# Mutating a nanobody against a four helix bundle protein

The target was a four helix bundle protein from Alcaligenaceae, or possibly one domain of it.

Target sequence: MALFTELNIYKTAHELSVLCNRYVATMDRNYRGTIGADMRRDCREIIQRIQIANGRFGNERIAHIEELRWAVGQVEVAARICADRRIRALTPRQQADVILLTQSIGKQSTGWKQQTEKALANPVAKAAGSMRN

Starting nanobody, numbered sequentially along the chain: QVQLVESGGGLVQAGGSLRLSCAASGRIIGDRAMAWFRQAPGKEREFVAAVNYNGNTLYADSVKGRFTISRDNAKNTVFLQMNSLKPEDTAVYYCAASFGRRPREAAVLYDYWGQGTQVTVSS

The predicted pose of the binder on its target:
């Protein structure tokens, strides 16, 4: 069983979590405890879902991948709101940095889902993946 | 760690009511989604109802209009008010909590589970 911390999707999610925590720490108090706290919370869920998905197979893995994709979308929406000129809780550059990472996680999760679906259709690969992942 | 303890189960006649409680201990369960599932003998565990921190709810079709899920965030407690009970509602009822905020029907998405409380509805 591979450690979930060795996965590229985890490394990207770790970077996202560090970045979001750094940016949220500098937010005005009114946003830090509200939308900022939500961003940190969703970053934790992304990592938790990666860890769980790594230990599951087939349709159960896919279910957790879909939940992490939803959490990634929430971080992305929050970053866009925070960078709105009427809010200014994040700069446009900070929003762009966050979106780069959320989009990378999104692409990797699509690949992971597709790989898992392929393994479900191929019992030999499925059995090997079950013992190796 | 989150520990979940259900109470309020028992024997009731058809048409009657029961109120289940789920007390959470350990870390605050804040914005986690909370749910009730049930399992009748010889059947798979099935979704009953879920609620998020903001009070958004999700119900199985079989219980809509009869059951109400609610939560008291200050007391870390989730409730299931069960009205118009039918014999087919007989099951062990389980409280569950997710890492996530979204109320979901799939049991695999819930990460903490209680021990269950028996509900028996007689004809």

All structures and outcomes here were computed rather than measured, and real binding may differ.

## Candidate 1: p.Arg102Phe/p.Val108Thr

With p.Arg102Phe/p.Val108Thr, both in the nanobody's CDR3 loop, predicted binding was essentially unchanged. Arg102 had formed a salt bridge with target Glu67 and rested against target Trp70. Phenylalanine gave up the bridge but lay against Trp70 and Gln74. Thr108 kept valine's contact with target Glu60 and its backbone hydrogen bond to His64, while adding hydrogen bonds to target Arg56 and His64. Gains and losses may have cancelled, and the starting sequence remained the working design.

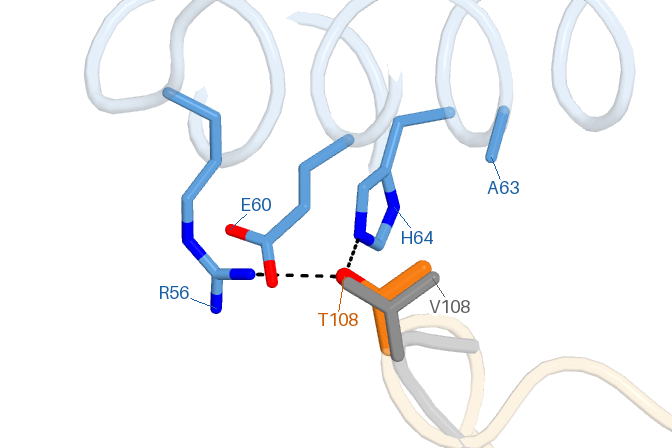
Nanobody p.Val108Thr with target Arg56, Glu60, Ala63 and His64, showing the old side chain in gray, the new one in orange and target residues in blue. Only one of the repeated predictions is pictured each time, with dashes for its possible hydrogen bonds; a bond that most other predictions lack is treated as absent in the text.

## Candidate 2: p.Asp31Gln/p.Arg101Gln

Predicted affinity fell with p.Asp31Gln/p.Arg101Gln. Asp31 in CDR1 had paired with target Arg41, and Arg101 in CDR3 with target Asp42. The glutamines still reached these partners, but through hydrogen bonds instead of salt bridges. This patch probably preferred complementary charges to neutral amides, although the two losses could not be separated. Neither mutation was kept.

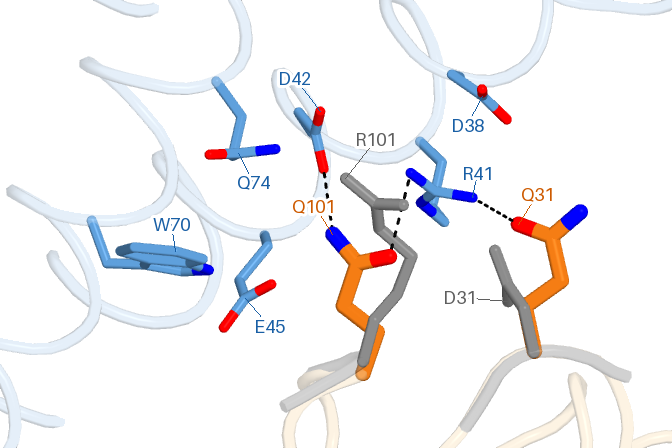
Nanobody p.Asp31Gln/p.Arg101Gln near target Asp38, Arg41, Asp42 and Glu45.

## Candidate 3: p.Arg32Gly/p.Leu109Gly

The modelled interface deteriorated sharply with p.Arg32Gly/p.Leu109Gly, and the nanobody could no longer be placed reliably. Arg32 in CDR1 had made no consistent target contact, whereas Leu109 in CDR3 had nestled against target Ala63, His64 and Glu67. Losing that packing was the more obvious explanation, but either glycine might also have loosened its loop. The pair was discarded.

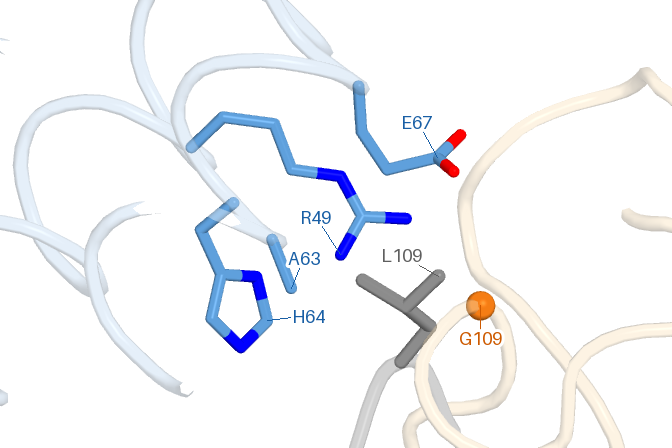
Nanobody p.Leu109Gly with target Arg49, Ala63, His64 and Glu67.

## Candidate 4: p.Gly100Gln/p.Arg102Lys

The CDR3 pair p.Gly100Gln/p.Arg102Lys greatly reduced predicted binding, leaving no dependable model of the complex. Gly100 had only grazed target Glu45 and Arg49, but a glycine can matter by leaving room or allowing an unusual backbone turn. Lysine preserved the charge that Arg102 had offered target Glu67, though not its flat guanidinium group, which suits an aromatic neighbor such as Trp70. The working design stood.

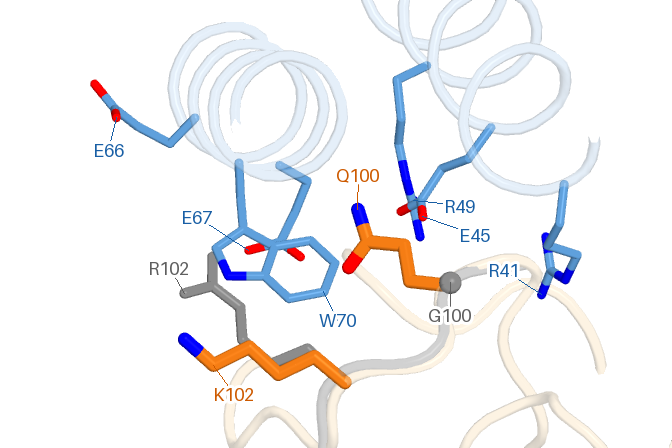
Nanobody p.Gly100Gln/p.Arg102Lys laid onto the earlier design's pose, near target Glu45, Arg49, Glu67 and Trp70.

## Candidate 5: p.Ile28Thr/p.Arg101Lys

With p.Ile28Thr/p.Arg101Lys, predicted affinity rose. Lys101 did what arginine had done, leaning on target Arg41 and forming a salt bridge with Asp42. Position 28 in CDR1 had no lasting target contact before or after, so the contacts at these sites did not explain the gain. Both mutations entered the working design.

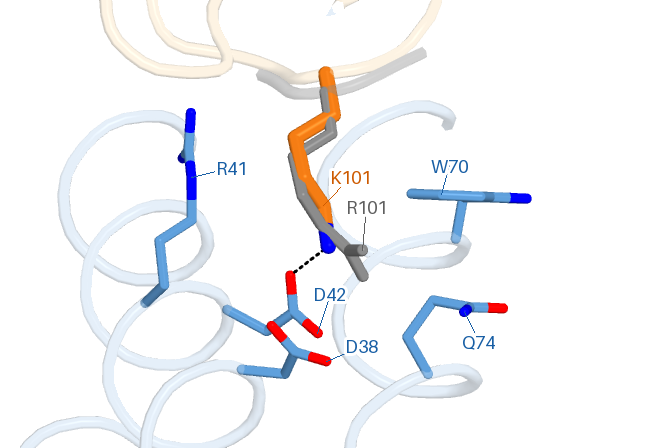
Nanobody p.Arg101Lys near target Asp38, Arg41 and Asp42.

## Candidate 6: p.Phe99Met/p.Leu109Tyr

Predicted binding dropped steeply with p.Phe99Met/p.Leu109Tyr, and no trustworthy binding arrangement emerged. In CDR3, Phe99 had lain across target Glu45, Gln48, Arg49 and Ile52, with its backbone hydrogen-bonded to Arg41. Flexible methionine may have covered that surface less well, or tyrosine may have been too bulky for leucine's place beside target Ala63, His64 and Glu67. Neither was retained.

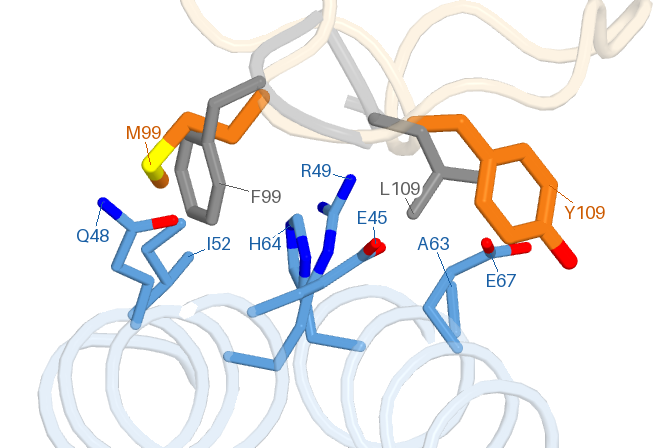
Nanobody p.Phe99Met/p.Leu109Tyr with target Gln48, Arg49, Ile52, Ala63, His64 and Glu67.

## Candidate 7: p.Gly100Lys/p.Arg102Val

Combining p.Gly100Lys/p.Arg102Val made the modelled interface much poorer, with the nanobody's position left uncertain. Lysine put a long, positive side chain where glycine had skimmed target Arg41, Glu45 and Arg49. Valine could not reproduce the salt bridge from Arg102 to target Glu67. Since candidate 1 had tolerated losing that bridge, suspicion leaned toward position 100. The pair was set aside.

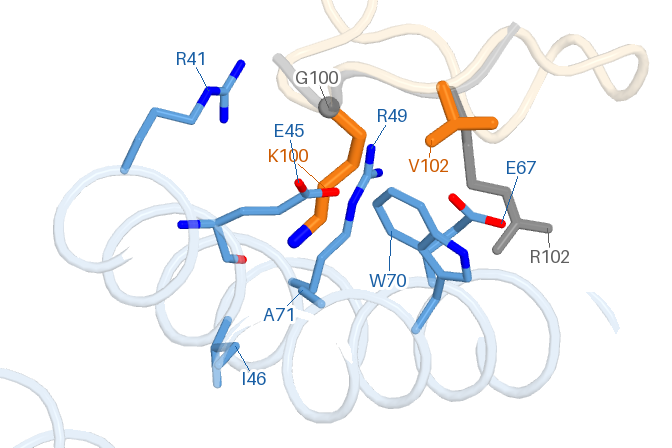
Nanobody p.Gly100Lys/p.Arg102Val laid onto the earlier design's pose, near target Arg41, Glu45, Arg49, Glu67 and Trp70.

## Candidate 8: p.Gly100Ile/p.Leu109Phe

A large fall in predicted affinity followed p.Gly100Ile/p.Leu109Phe, and no convincing complex formed in the model. Branched isoleucine may have crowded the loop where it passed target Glu45 and Arg49. Phenylalanine kept position 109 hydrophobic, but its rigid ring may have fitted poorly against target Ala63, His64 and Glu67. Either could have been responsible, and both were dropped.

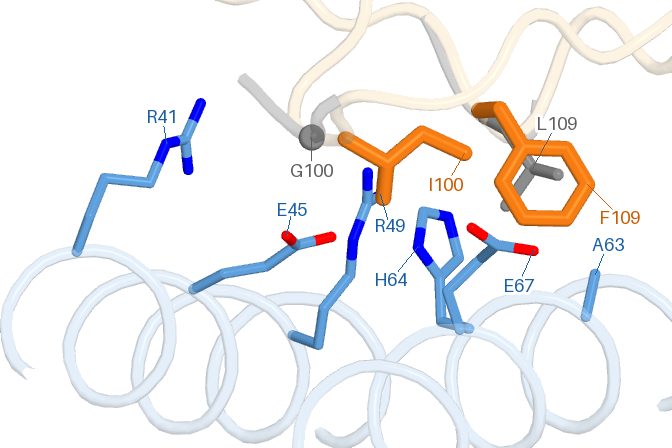
Nanobody p.Gly100Ile/p.Leu109Phe laid onto the earlier design's pose, with target Arg41, Glu45, Arg49, Ala63, His64 and Glu67.

## Candidate 9: p.Lys101Met/p.Val108Leu

After p.Lys101Met/p.Val108Leu, predicted binding was severely reduced and the docking became unreliable. Methionine resembles lysine in length but has no charge to offer target Asp42. Leucine added bulk where valine had sat against target Glu60, with its backbone bonded to His64. The missing charge was a plausible cause, echoing candidate 2, although crowding at 108 could not be excluded. The working design was left as it was.

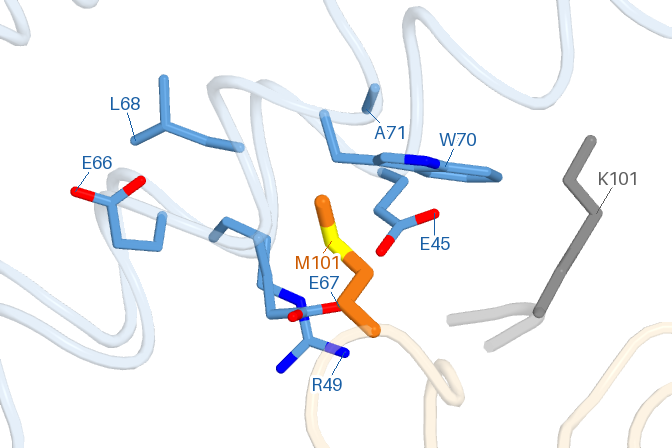
Nanobody p.Lys101Met laid onto the earlier design's pose, with target Glu45, Arg49, Glu67 and Trp70.

## Candidate 10: p.Phe99Pro/p.Arg104Leu

The modelled interface deteriorated greatly under p.Phe99Pro/p.Arg104Leu, with no credible placement of the nanobody. Arg104 in CDR3 had both rested on target Glu67 and formed a salt bridge with it, which leucine could not do. Proline replaced the aromatic ring lying over target Gln48 and Ile52 and constrained the backbone. This candidate could not show which change mattered, and it was not pursued.

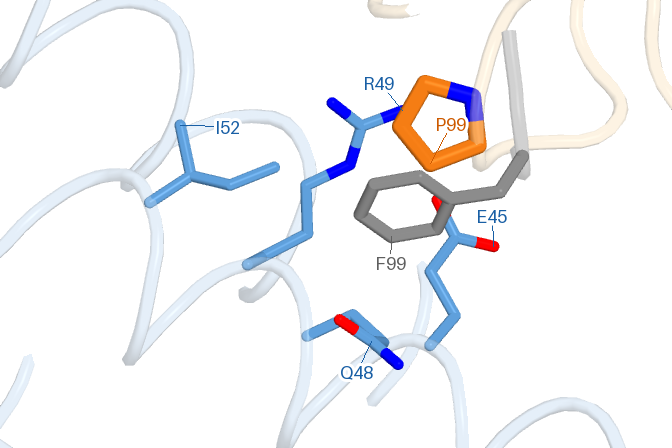
Nanobody p.Phe99Pro laid onto the earlier design's pose, with target Glu45, Gln48, Arg49 and Ile52.

## Candidate 11: p.Gly100Ser/p.Asp111Tyr

Predicted affinity plunged with p.Gly100Ser/p.Asp111Tyr, again without a reliable complex. Asp111 in CDR3, originally salt-bridged to target Arg49, only brushed Arg49 and Ile52 in the working design. Tyrosine removed its charge and added a large ring. Serine was a small addition at 100, yet it fared like the larger residues, suggesting that glycine's backbone freedom mattered. Both mutations were rejected.

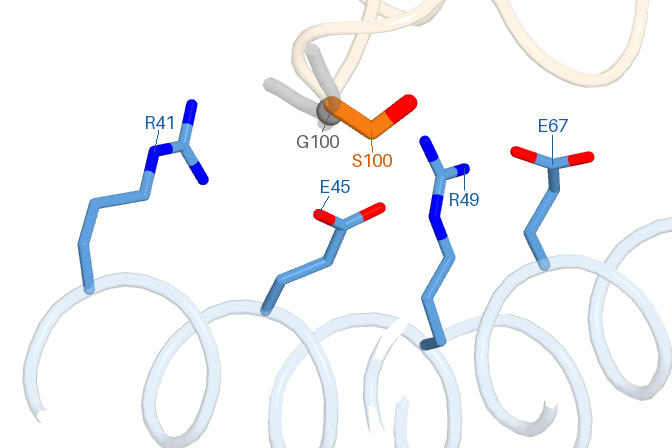
Nanobody p.Gly100Ser laid onto the earlier design's pose, with target Arg41, Glu45, Arg49 and Glu67.

## Candidate 12: p.Phe99His/p.Arg102Phe

With p.Phe99His/p.Arg102Phe, predicted binding was reduced. The more polar His99 kept the backbone hydrogen bond to target Arg41, but of phenylalanine's packing partners it retained only Gln48. Phe102 lay against target Gln74, without arginine's contacts to Glu67 and Trp70. Nanobody Asp111 regained its salt bridge with target Arg49, which apparently did not make up for these losses. The pair was not adopted.

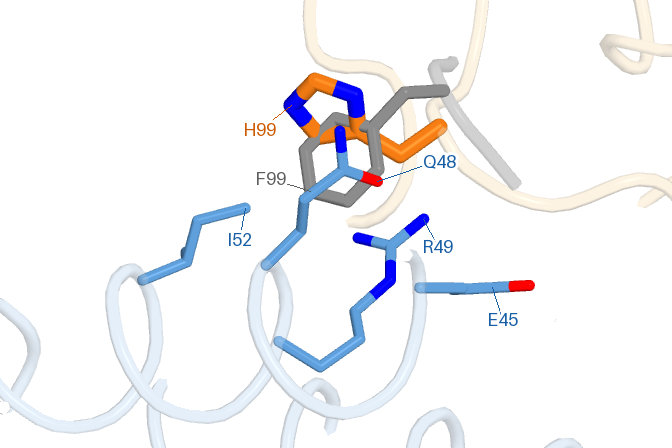
Nanobody p.Phe99His with target Glu45, Gln48, Arg49 and Ile52.

## Candidate 13: p.Phe99Gly/p.Asp111Asn

The pair p.Phe99Gly/p.Asp111Asn lowered predicted affinity. Lacking a side chain, Gly99 made only glancing contact with target Glu45, Gln48 and Arg49, and no longer reached Ile52. Neutral Asn111 brushed target Ile52 but lost aspartate's faint contact with Arg49. The larger structural loss was at 99, suggesting that this surface benefited from being covered. The working design did not change.

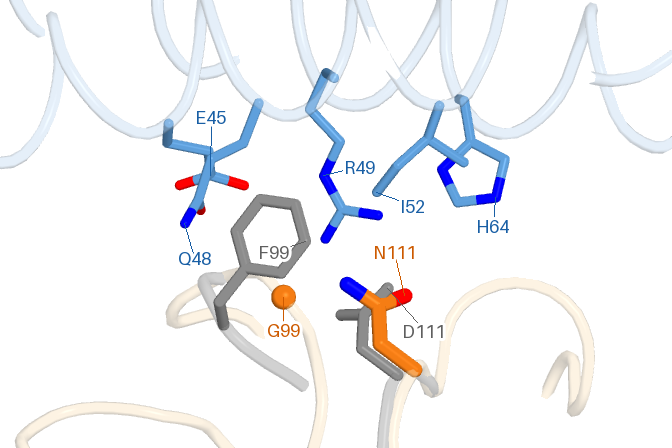
Nanobody p.Phe99Gly/p.Asp111Asn near target Glu45, Gln48, Arg49 and Ile52.

## Candidate 14: p.Arg104Leu/p.Val108Glu

The modelled interface deteriorated with p.Arg104Leu/p.Val108Glu. Leu104 still lay against target Glu67, but the salt bridge was gone. Glu108 preserved valine's contacts with target Glu60 and His64 while bringing a negative charge next to the acidic Glu60. Both changes plausibly worsened the charge match, and neither was carried forward.

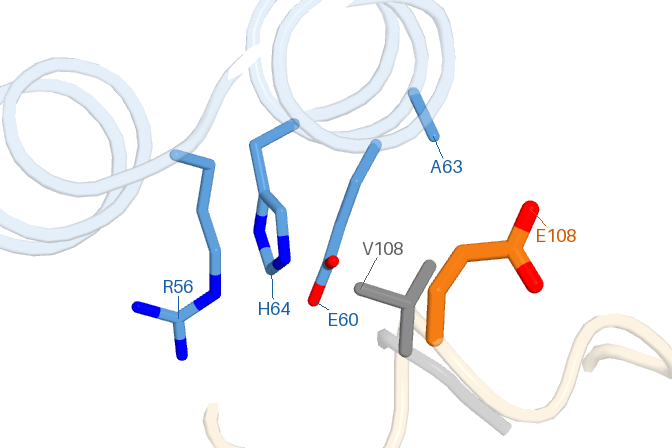
Nanobody p.Val108Glu with target Arg56, Glu60, Ala63 and His64.

## Candidate 15: p.Phe99Pro/p.Lys101Arg

Predicted binding was improved by p.Phe99Pro/p.Lys101Arg, which became part of the working design. Pro99 touched less of the target than phenylalanine had, resting on Gln48 and Arg49 without the backbone bond to Arg41. The restored Arg101 kept the salt bridge to target Asp42 but did not lean on Arg41. Meanwhile, the backbone of nanobody Leu109 gained a hydrogen bond to target Arg49.

Proline may have stiffened CDR3 in a useful shape. It had fared very poorly in candidate 10, where Arg104 was missing and 101 was lysine, so its effect seemed to depend on the rest of the loop.

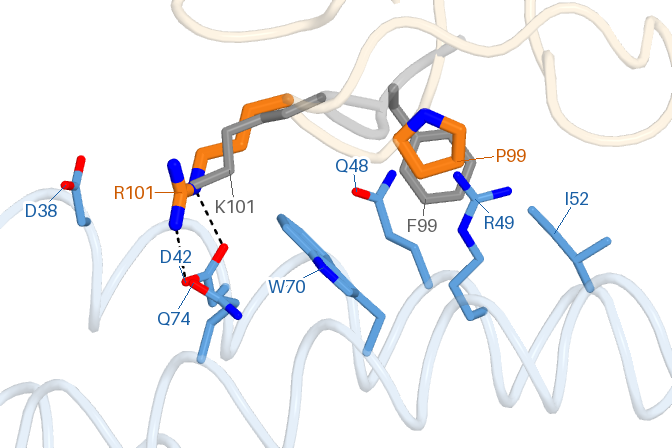
Nanobody p.Phe99Pro/p.Lys101Arg with target Asp38, Asp42, Gln48, Arg49 and Ile52.

## Candidate 16: p.Ile29Phe/p.Gly30Ser

The modelled interface improved with p.Ile29Phe/p.Gly30Ser, and both mutations were kept. Neither CDR1 position held a steady contact with the target, before or after. Elsewhere, nanobody Asp111 settled against target Ile52. The effect was presumably indirect, perhaps through the shape of CDR1, but the contacts did not establish how.

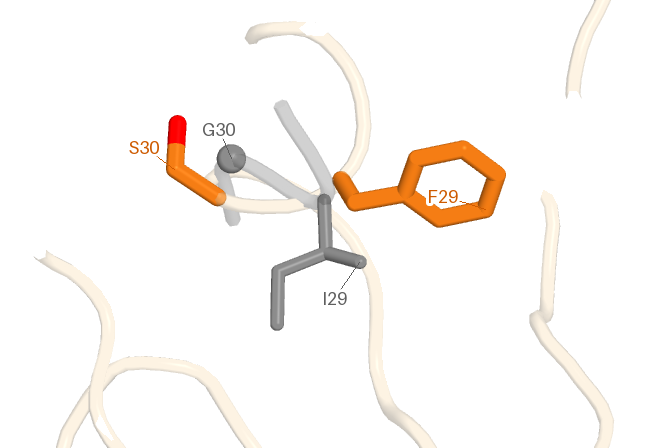
Nanobody p.Ile29Phe/p.Gly30Ser, with no target residue close enough to be drawn.

## Candidate 17: p.Arg101Asp/p.Arg102Met

Predicted affinity fell sharply with p.Arg101Asp/p.Arg102Met, which was discarded. Arg101 had rested on target Asp38 and paired with Asp42. With its charge reversed, Asp101 paired instead with target Arg41, and nanobody Asp31 lost its own salt bridge to that residue, as though the aspartates competed. Met102 stayed against target Trp70 but could not pair with Glu67. The new salt bridge thus came at the expense of established ones.

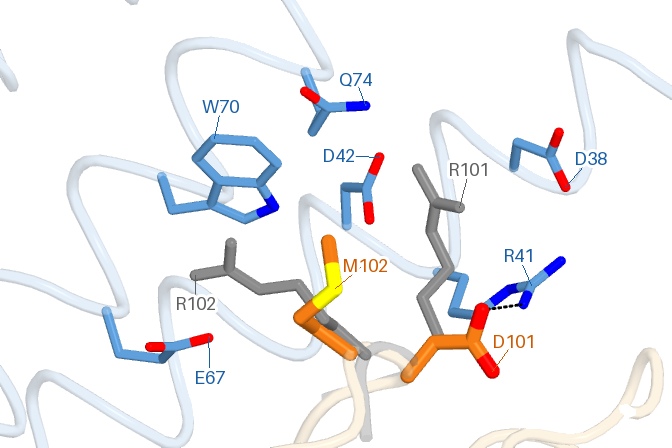
Nanobody p.Arg101Asp/p.Arg102Met with target Asp38, Arg41, Asp42, Glu67 and Trp70.

## The resulting design

Candidate 16 was the best overall, with a confidently modelled interface and far better predicted binding than the start. It carried p.Ile28Thr/p.Ile29Phe/p.Gly30Ser/p.Phe99Pro, position 101 having returned to arginine.

Final sequence: QVQLVESGGGLVQAGGSLRLSCAASGRTFSDRAMAWFRQAPGKEREFVAAVNYNGNTLYADSVKGRFTISRDNAKNTVFLQMNSLKPEDTAVYYCAASPGRRPREAAVLYDYWGQGTQVTVSS

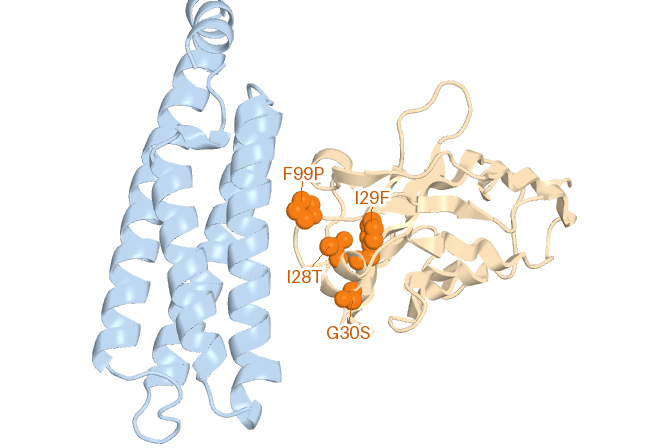
The whole final complex, with the target in pale blue, the nanobody in pale orange and side chains differing from the start as orange spheres.

## What this target wanted from a binder

The predictions favored matched charges, presented mostly by CDR3. Nanobody Asp31 paired with target Arg41 and Arg44, and a positive residue at 101, either arginine or lysine, paired with target Asp42. Nanobody Arg102 and Arg104 both engaged target Glu67, with Arg102 also resting on Trp70. Phenylalanine at 102 was tolerated only alongside Thr108.

Around these charges, the predictions favored closely fitting side chains. Proline at 99, with the loop's arginines in place, covered target Gln48, Arg49 and Ile52, as phenylalanine had earlier. Leu109 sat against target Ala63 and Glu67, while its backbone and Ser98 hydrogen-bonded to target Arg49. A small branched residue at 108 suited target Glu60 and His64, and Asp111 lay against target Ile52. Nanobody Thr28, Phe29 and Ser30 accompanied predicted gains without steady contacts of their own.

The predictions argued against replacing Gly100, putting glycine or an aromatic ring at 109, removing the charge at 31, 104 or 111, and neutralizing or reversing it at 101. Because every candidate changed two residues, these preferences were inferences from recurring patterns, and none was established for a single mutation.